# An antibody Fv against a DUF952 domain-containing protein

The binder covered a patch of helices, loops and strand on its target, a DUF952 domain-containing protein from Alphaproteobacteria. This surface mixed small and nonpolar side chains with charged ones. All complexes described here were modeled, so both their contacts and their binding outcomes are predictions rather than measurements.

Target sequence: MRTIYKICDAAAWRDAERAAVYRGSADDARDGFIHFSTAPQLAGTLARHYAGKADLKLIAVDAAALGDRLRWEPSRGGELFPHLYGELPISAVTGVHDLATRPDGSHLVPELAP

Starting binder: VH: QVQLVQSGAEVKKPGASVKVSCKASGYTSTIRLMHWVRQAPGQGLEYMGWIFLSSGFTNYAQKFQGRVTMTRDTSISTVYMEVRRLRSDDTAVYYCATLNYRYGVWGQGTLVTVSS VL: DIVMTQSPSSLSASVGDRVTITCRASQNVSNFLHWYQHEPGKAPKLLIYAASKLAGGVTSRFSGSGSGTDFTLTISTLQPEDFATYYCLQLMYLPGTFGGGTKVDIK

In silico complex, binder last:
């Protein structure tokens, strides 16, 4: 099982729970796919895009469950990132974690499966 | 790893209500959604609805709107499903299930018999 | 609610036969289509998840294929223990939806 992660606002995740589907952030909509990260990529994603932001959730998904709509495409620095073309059904979610914020605005990433 | 244990069989009269419990044990931190499914005698499996354990949000299949209520008590890892205004065609075995991606865990089933 | 049309509704087959069961979804459910085996008096058993992935402990005689709206469950060499009713289930959009089932009877 290869787990990939979506970082999203707690409010957005609560809306996704109500709808039973996550449709992505405003940035995801602009780009045309939902951005995910692998566990090793999370620290970089948090530092570059979420520094100082509170009330975040970390959403775990098994990449194998997403099928052909999941593509591994180059992003910052040429590294391949998992991009989901389409919606994420809540039934595919394997875990939800709170991301605590340190006083300096950085995030405490929980211990994650590879 | 996860186990789902449901409350026992019930016999009810038409017009009554029934509330079935489903208690989770084991590695319960992996449970996000609880689904309810039933099977009436001689019929196929029928999806009833779901409850999201963290928030308590629910959604019901259209057939069950207005008659079914699902609730949870996270302090005892238990989900409840109640059917009101029972009819004889509500006689069925009712299952709770995680329907998780890879390891679908099902409760043992609860027979509800509705007879006059 | 998404409609799952499963066919055939029943079939008769002999031990050793290749059996094919289909499901069609009323709208795109990607690969969030699962196959269950069900015997009366028991809880349903997951066979195939995510359209094509074999569930743990399930014999490789079972396989699944398809994506989007059209899905197939195949039993390559039918065995005596495979006489049961089979259901597809979509979980792309909740509330989920079962197909009508396919009863596989001994010929």
């Amino acid at each position: 099982m290869r787990t990939i992660y979506k970082i999203c606002d707690a409010a957005a995740w609560r809306d996704a729970e109500r709808a039973a589907v996550y449709r992505g952030s405003a940035d995801d909509a602009r780009d045309g796919f939902i951005h995910f990260s692998t566990a090793p990529q999370l620290a970089g994603t948090l530092a570059r895009h979420y520094a100082g932001k509170a009330d975040l959730k970390l959403i775990a998904v098994d990449a194998a469950a997403l099928g052909d709509r999941l593509r591994w495409e180059p992003s910052r620095g040429g590294e391949l990132f998992p991009h989901l073309y389409g919606e994420l059904p809540i039934s595919a979610v394997t875990g939800v974690h709170d991301l605590a914020t340190r006083p300096d605005g950085s995030h405490l990433v929980p211990e994650l499966a590879p | 790893q996860v186990q789902l244990v449901q409350s026992g069989a019930e016999v009810k009269k038409p017009g009554a209500s029934v509330k079935v419990s489903c208690k989770a044990s084991g590695y319960t931190s992996t449970i996000r959604l609880m689904h309810w499914v039933r099977q009436a005698p001689g019929q196929g499996l029928e999806y009833m609805g779901w409850i999201f354990l963290s928030s308590g949000f629910t959604n019901y299949a259209q057939k069950f709107q207005g008659r079914v209520t699902m609730t949870r008590d996270t302090s005892i890892s238990t989900v409840y499903m109640e059917v009101r205004r029972l009819r004889s065609d509500d006689t069925a075995v009712y299952y709770c299930a995680t329907l998780n991606y890879r390891y679908g865990v099902w409760g043992q089933g609860t027979l509800v018999t509705v007879s006059s | 609610d998404i409609v799952m049309t499963q066919s055939p509704s029943s079939l008769s087959a002999s031990v050793g036969d290749r059996v094919t069961i289909t499901c069609r979804a009323s709208q795109n459910v990607s690969n969030f289509l699962h196959w269950y085996q069900h015997e009366p008096g028991k809880a349903p058993k997951l066979l195939i998840y995510a359209a094509s992935k074999l569930a743990g402990g399930v014999t490789s005689r079972f396989s699944g294929s398809g994506s989007g709206t059209d899905f197939t469950l195949t039993i390559s060499t039918l065995q005596p223990e495979d006489f049961a009713t089979y259901y597809c289930l979509q979980l792309m959009y909740l509330p989920g939806t079962f197909g009508g089932g396919t009863k596989v009877d001994i010929k």

The prefixes H: and L: mark the binder's heavy and light chains, and target residues have no prefix. Numbering is sequential along each chain. Each variant was made from and compared with the reference, the best design up to that point.

## CDR-L3 and CDR-H2

The swap L:L91V, in CDR-L3, was predicted to diminish binding sharply. The backbone of L:L91 had formed a hydrogen bond with S91, but with valine the model found no reliable placement for the binder. Valine offers the same backbone groups, so its shorter, β-branched side chain may have disturbed the loop that presented them.

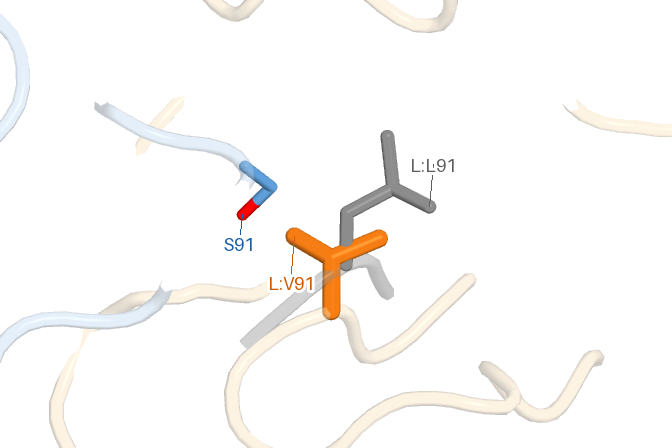
L:L91V beside target S91, with the old side chain in gray, the new one in orange and the target in blue. Only one of the repeated predictions is pictured each time, with dashes for its possible hydrogen bonds; the description keeps to bonds found in a majority of the models.

In CDR-H2, H:F52V gave a predicted gain and became the reference. Phenylalanine had rested against E17 and I90, whereas valine kept only E17. Elsewhere, H:L33 reached S91 and L:K53 reached A64, while L:M92 left E87. The smaller residue perhaps let neighboring loops settle more favorably.

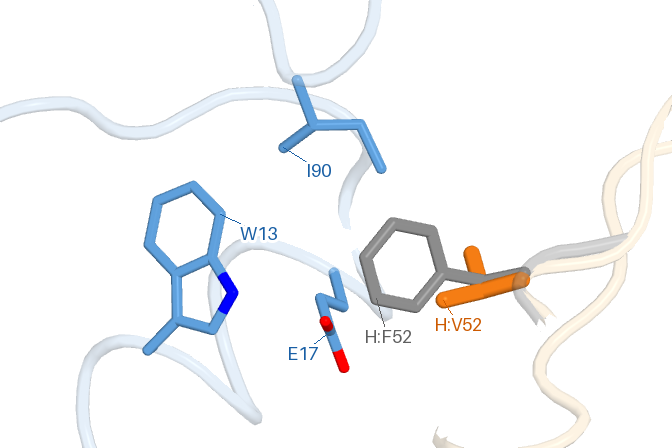
H:F52V with target W13, E17 and I90.

With H:F57A, in the same loop, computed binding went down steeply. The ring had lain against R14, E17 and R18, and alanine only grazed the latter two. Arginine and glutamate have hydrocarbon stems that can support a flat ring, and a methyl group probably covered too little of them.

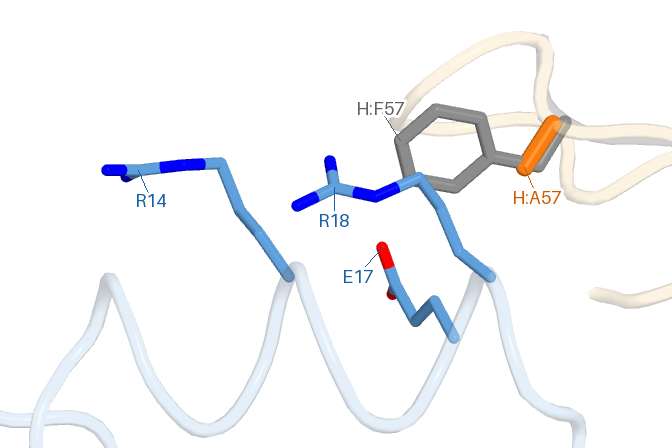
H:F57A with target R14, E17 and R18.

## Across the heavy- and light-chain loops

A variant combining H:R32E, H:S54N and L:S30D was more likely to bind, by the model, and all three swaps were carried forward. In CDR-H1, H:E32 kept arginine's contact with G95 and added V96, including a hydrogen bond to its backbone. In CDR-H2, H:N54 exchanged serine's hydrogen bond to E17 for packing against V96. In CDR-L1, L:D30 turned a hydrogen bond with R69 into a salt bridge, pairing opposite charges. Because the swaps came together, none could be credited individually.

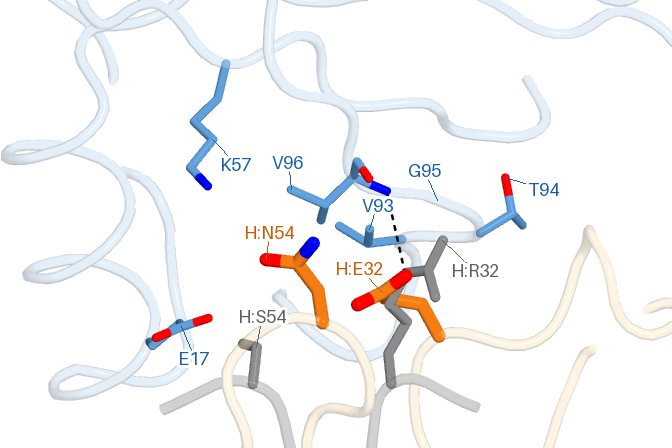
H:R32E and H:S54N with target E17, K57, V93, T94, G95 and V96.

Combining H:L33P in CDR-H1, L:A50I in CDR-L2 and L:L91V in CDR-L3 produced a large predicted loss. H:L33 had packed against I90 and S91, L:A50 had brushed A65, and the L:L91 backbone had bonded to S91. Afterward, the complex could not be modeled with confidence. Proline restricts the backbone and isoleucine adds bulk, but L:L91V had already been damaging alone and might have explained the whole result.

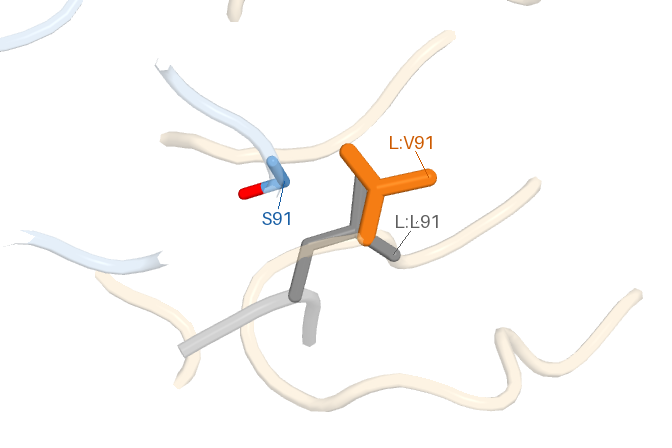
L:L91V, one of the combined swaps, with target S91.

Back in CDR-H2, H:F57L left the binder far less likely to bind, by the model. Leucine touched E17 and R18, as phenylalanine had, but H:S55 lost its hydrogen bond to E17 and H:Y101 lost contact with D62. Together with the alanine variant, this suggested that the position needed the ring's size or flat shape as well as its nonpolar character.

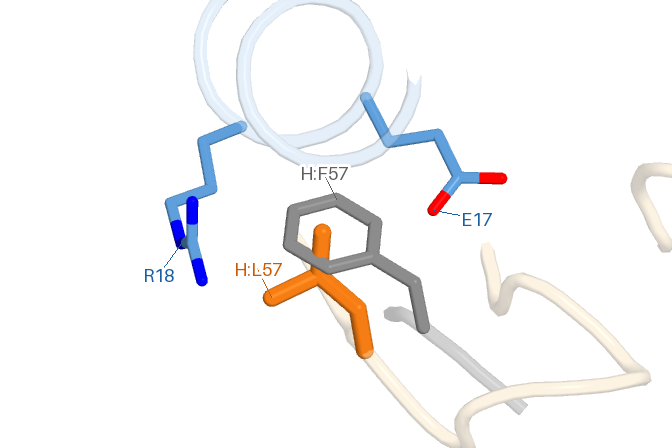
H:F57L with target E17 and R18.

## The light-chain face

Computed binding went far down with L:F32V in CDR-L1. Phenylalanine had packed against the nonpolar L66 and P89, while valine only skimmed P89 and S91. The binder shifted on the target, with H:Y101 moving from D62 to S91 and L:L94 leaving S91. The ring seemed to help hold the Fv in its orientation.

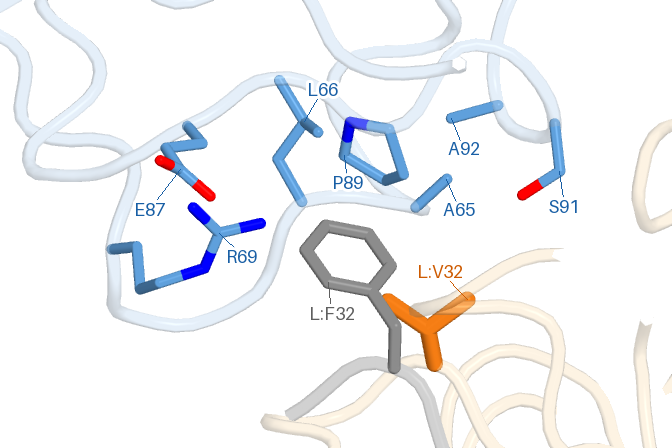
L:F32V with target A65, L66, R69, E87, P89, S91 and A92.

The CDR-L3 swap L:L94D was predicted to diminish binding severely. Leucine had sat against S91, and the aspartate variant yielded no trustworthy arrangement of the complex. A plausible cause was the cost of stripping water from a carboxylate on a largely uncharged part of the target.

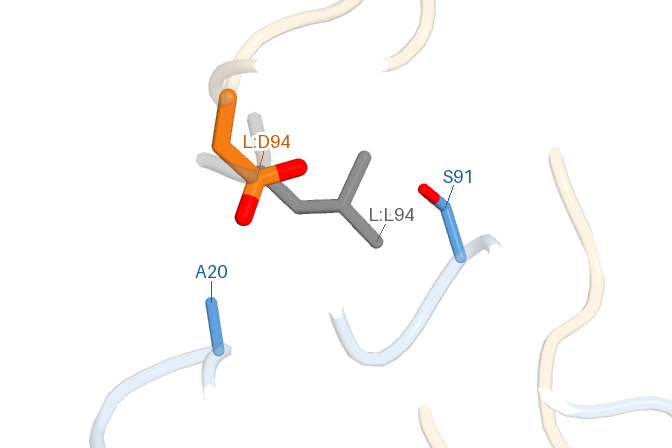
L:L94D with target A20 and S91.

In the light-chain framework, L:Y49A brought a large predicted loss. Tyrosine had made only glancing contact with A64, alanine made no lasting contact, and H:E32 gained V93. These small changes did not explain the outcome, although the ring may have supported the nearby loops.

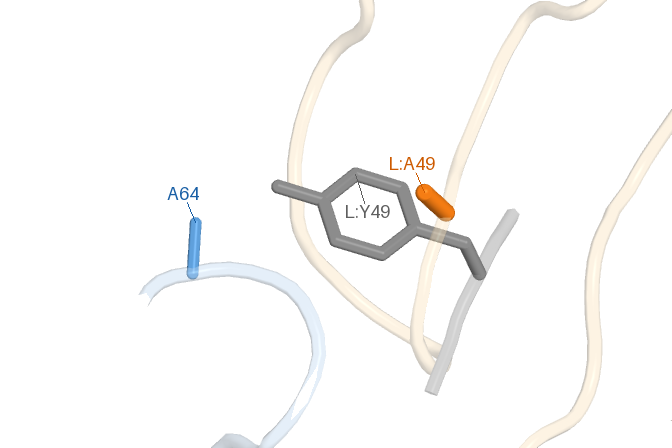
L:Y49A with target A64.

## CDR-H1 and CDR-H3

H:E32Y, in CDR-H1, was predicted to boost binding and entered the reference. Glutamate had touched G95 and V96 and bonded to the V96 backbone. Tyrosine instead packed against W13, V93, T94 and V96 and formed hydrogen bonds with W13 and E17, while L:L94 gained I90. A broad ring with a polar tip appeared well suited to spanning the target's helix and strand.

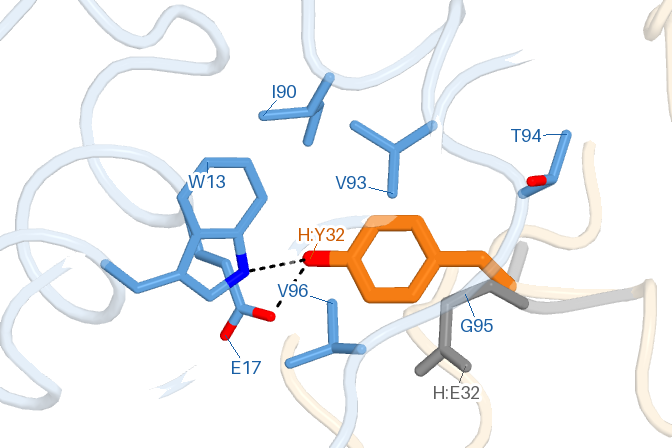
H:E32Y with target W13, E17, I90, V93, T94, G95 and V96.

With H:R102Y in CDR-H3, computed binding went down. Arginine's salt bridge to D62 gave way to packing against M1, D62 and A64, and H:Y32 stopped packing against W13. Touching more residues apparently did not make up for losing the charge pair, the CDR-H1 contact, or both.

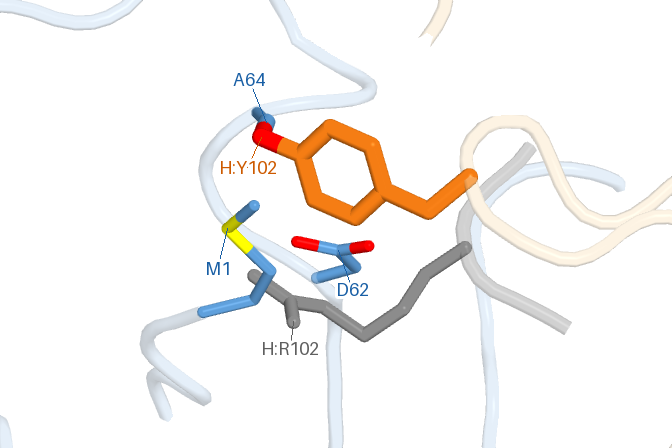
H:R102Y with target M1, D62 and A64.

Together, H:S29P in CDR-H1, H:T58A in CDR-H2 and H:N100G in CDR-H3 yielded a predicted gain, making this variant the reference. H:S29 and H:N100 had lightly touched T94, H:T58 had made no lasting contact, and none of their replacements steadily engaged the target. Elsewhere, H:Y101 gained T94, L:F32 gained A92, and the L:N31 hydrogen bond moved from the backbone of L66 to that of A65. H:W50 left I90, and H:R102 lost its salt bridge to D62. Proline stiffens a backbone and glycine frees it, so altered loop shapes were a possible explanation, but no single swap was isolated.

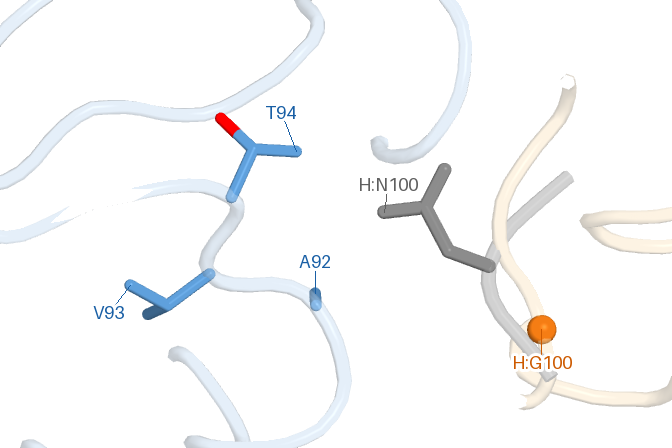
H:N100G, one of the combined swaps, with target A92, V93 and T94.

## The light-chain framework and CDR-H3

The framework swap L:Y49F left computed binding about level, so the reference stood. Both rings lay against A65, and the salt bridge from H:R102 to D62 returned without evident benefit. Set beside L:Y49A, this implied that the ring mattered and its hydroxyl was dispensable.

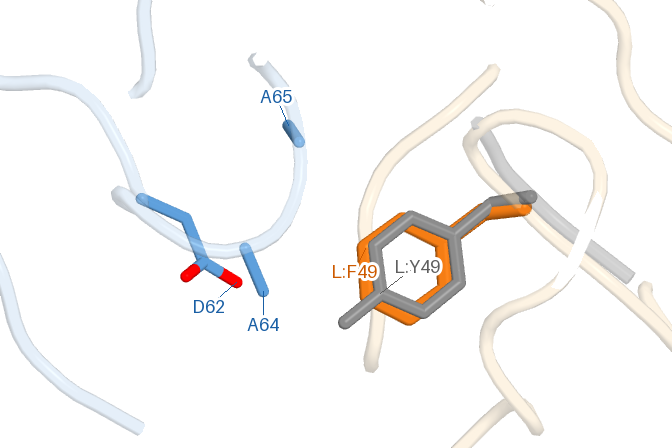
L:Y49F with target D62, A64 and A65.

The H:Y103S variant, in CDR-H3, was about as likely to bind as the reference, by the model, and was not kept. Tyrosine had only brushed M1, and serine had no persistent partner on the target. This ring seemed to contribute little.

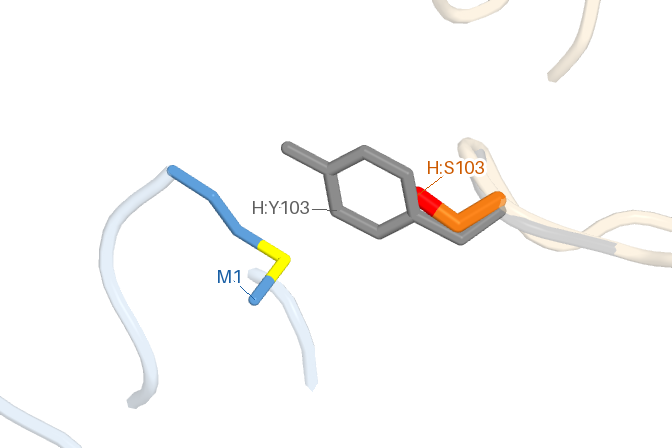
H:Y103S with target M1.

Nearby, H:Y101K gave neither a clear predicted gain nor a loss, and the reference was retained. Lysine preserved tyrosine's packing against T94 and added a hydrogen bond to the S91 backbone. Its long stem probably stood in for the ring, while the cost of ordering and desolvating it may have offset the new bond.

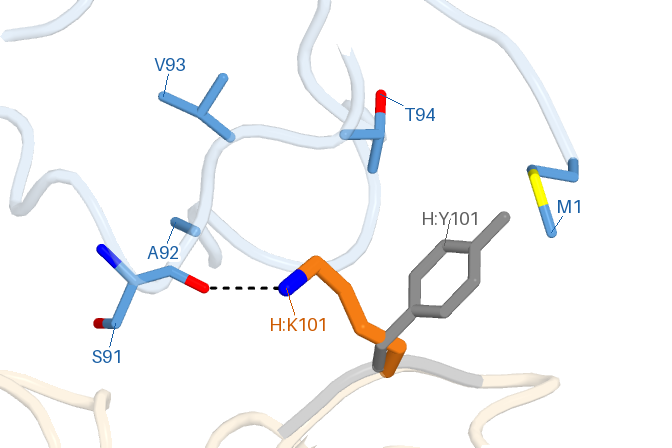
H:Y101K with target M1, S91, A92, V93 and T94.

## The whole interface

The best design carried H:S29P, H:R32Y (by way of glutamate), H:F52V, H:S54N, H:T58A, H:N100G and L:S30D. By the model, it was far more likely to bind than the starting Fv, and its interface was predicted with confidence.

Final binder: VH: QVQLVQSGAEVKKPGASVKVSCKASGYTPTIYLMHWVRQAPGQGLEYMGWIVLNSGFANYAQKFQGRVTMTRDTSISTVYMEVRRLRSDDTAVYYCATLGYRYGVWGQGTLVTVSS VL: DIVMTQSPSSLSASVGDRVTITCRASQNVDNFLHWYQHEPGKAPKLLIYAASKLAGGVTSRFSGSGSGTDFTLTISTLQPEDFATYYCLQLMYLPGTFGGGTKVDIK

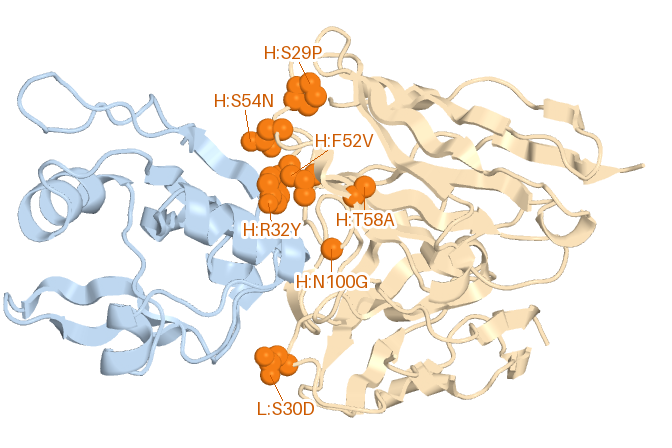
The final complex, with the target in pale blue, the binder in pale orange and side chains that differ from the start as orange spheres.

The predictions favored aromatic side chains at several anchoring positions: H:Y32 between the W13/E17 helix and V93/V96, H:F57 against E17 and R18, and L:F32 over L66, P89 and A92. They also favored a ring at L:49, whether tyrosine or phenylalanine, and leucines at L:91 and L:94 near S91. At H:52, the smaller valine was preferred to phenylalanine. An acidic L:D30 opposite R69 and the other retained heavy-chain swaps were supported only in combination.

The model disfavored replacing the rings at H:57, L:32 and L:49 with smaller aliphatic groups, as well as valine at L:91, aspartate at L:94 and tyrosine in place of H:R102. It tolerated lysine at H:101 and serine at H:103, which suggested that these positions had the most room for variation.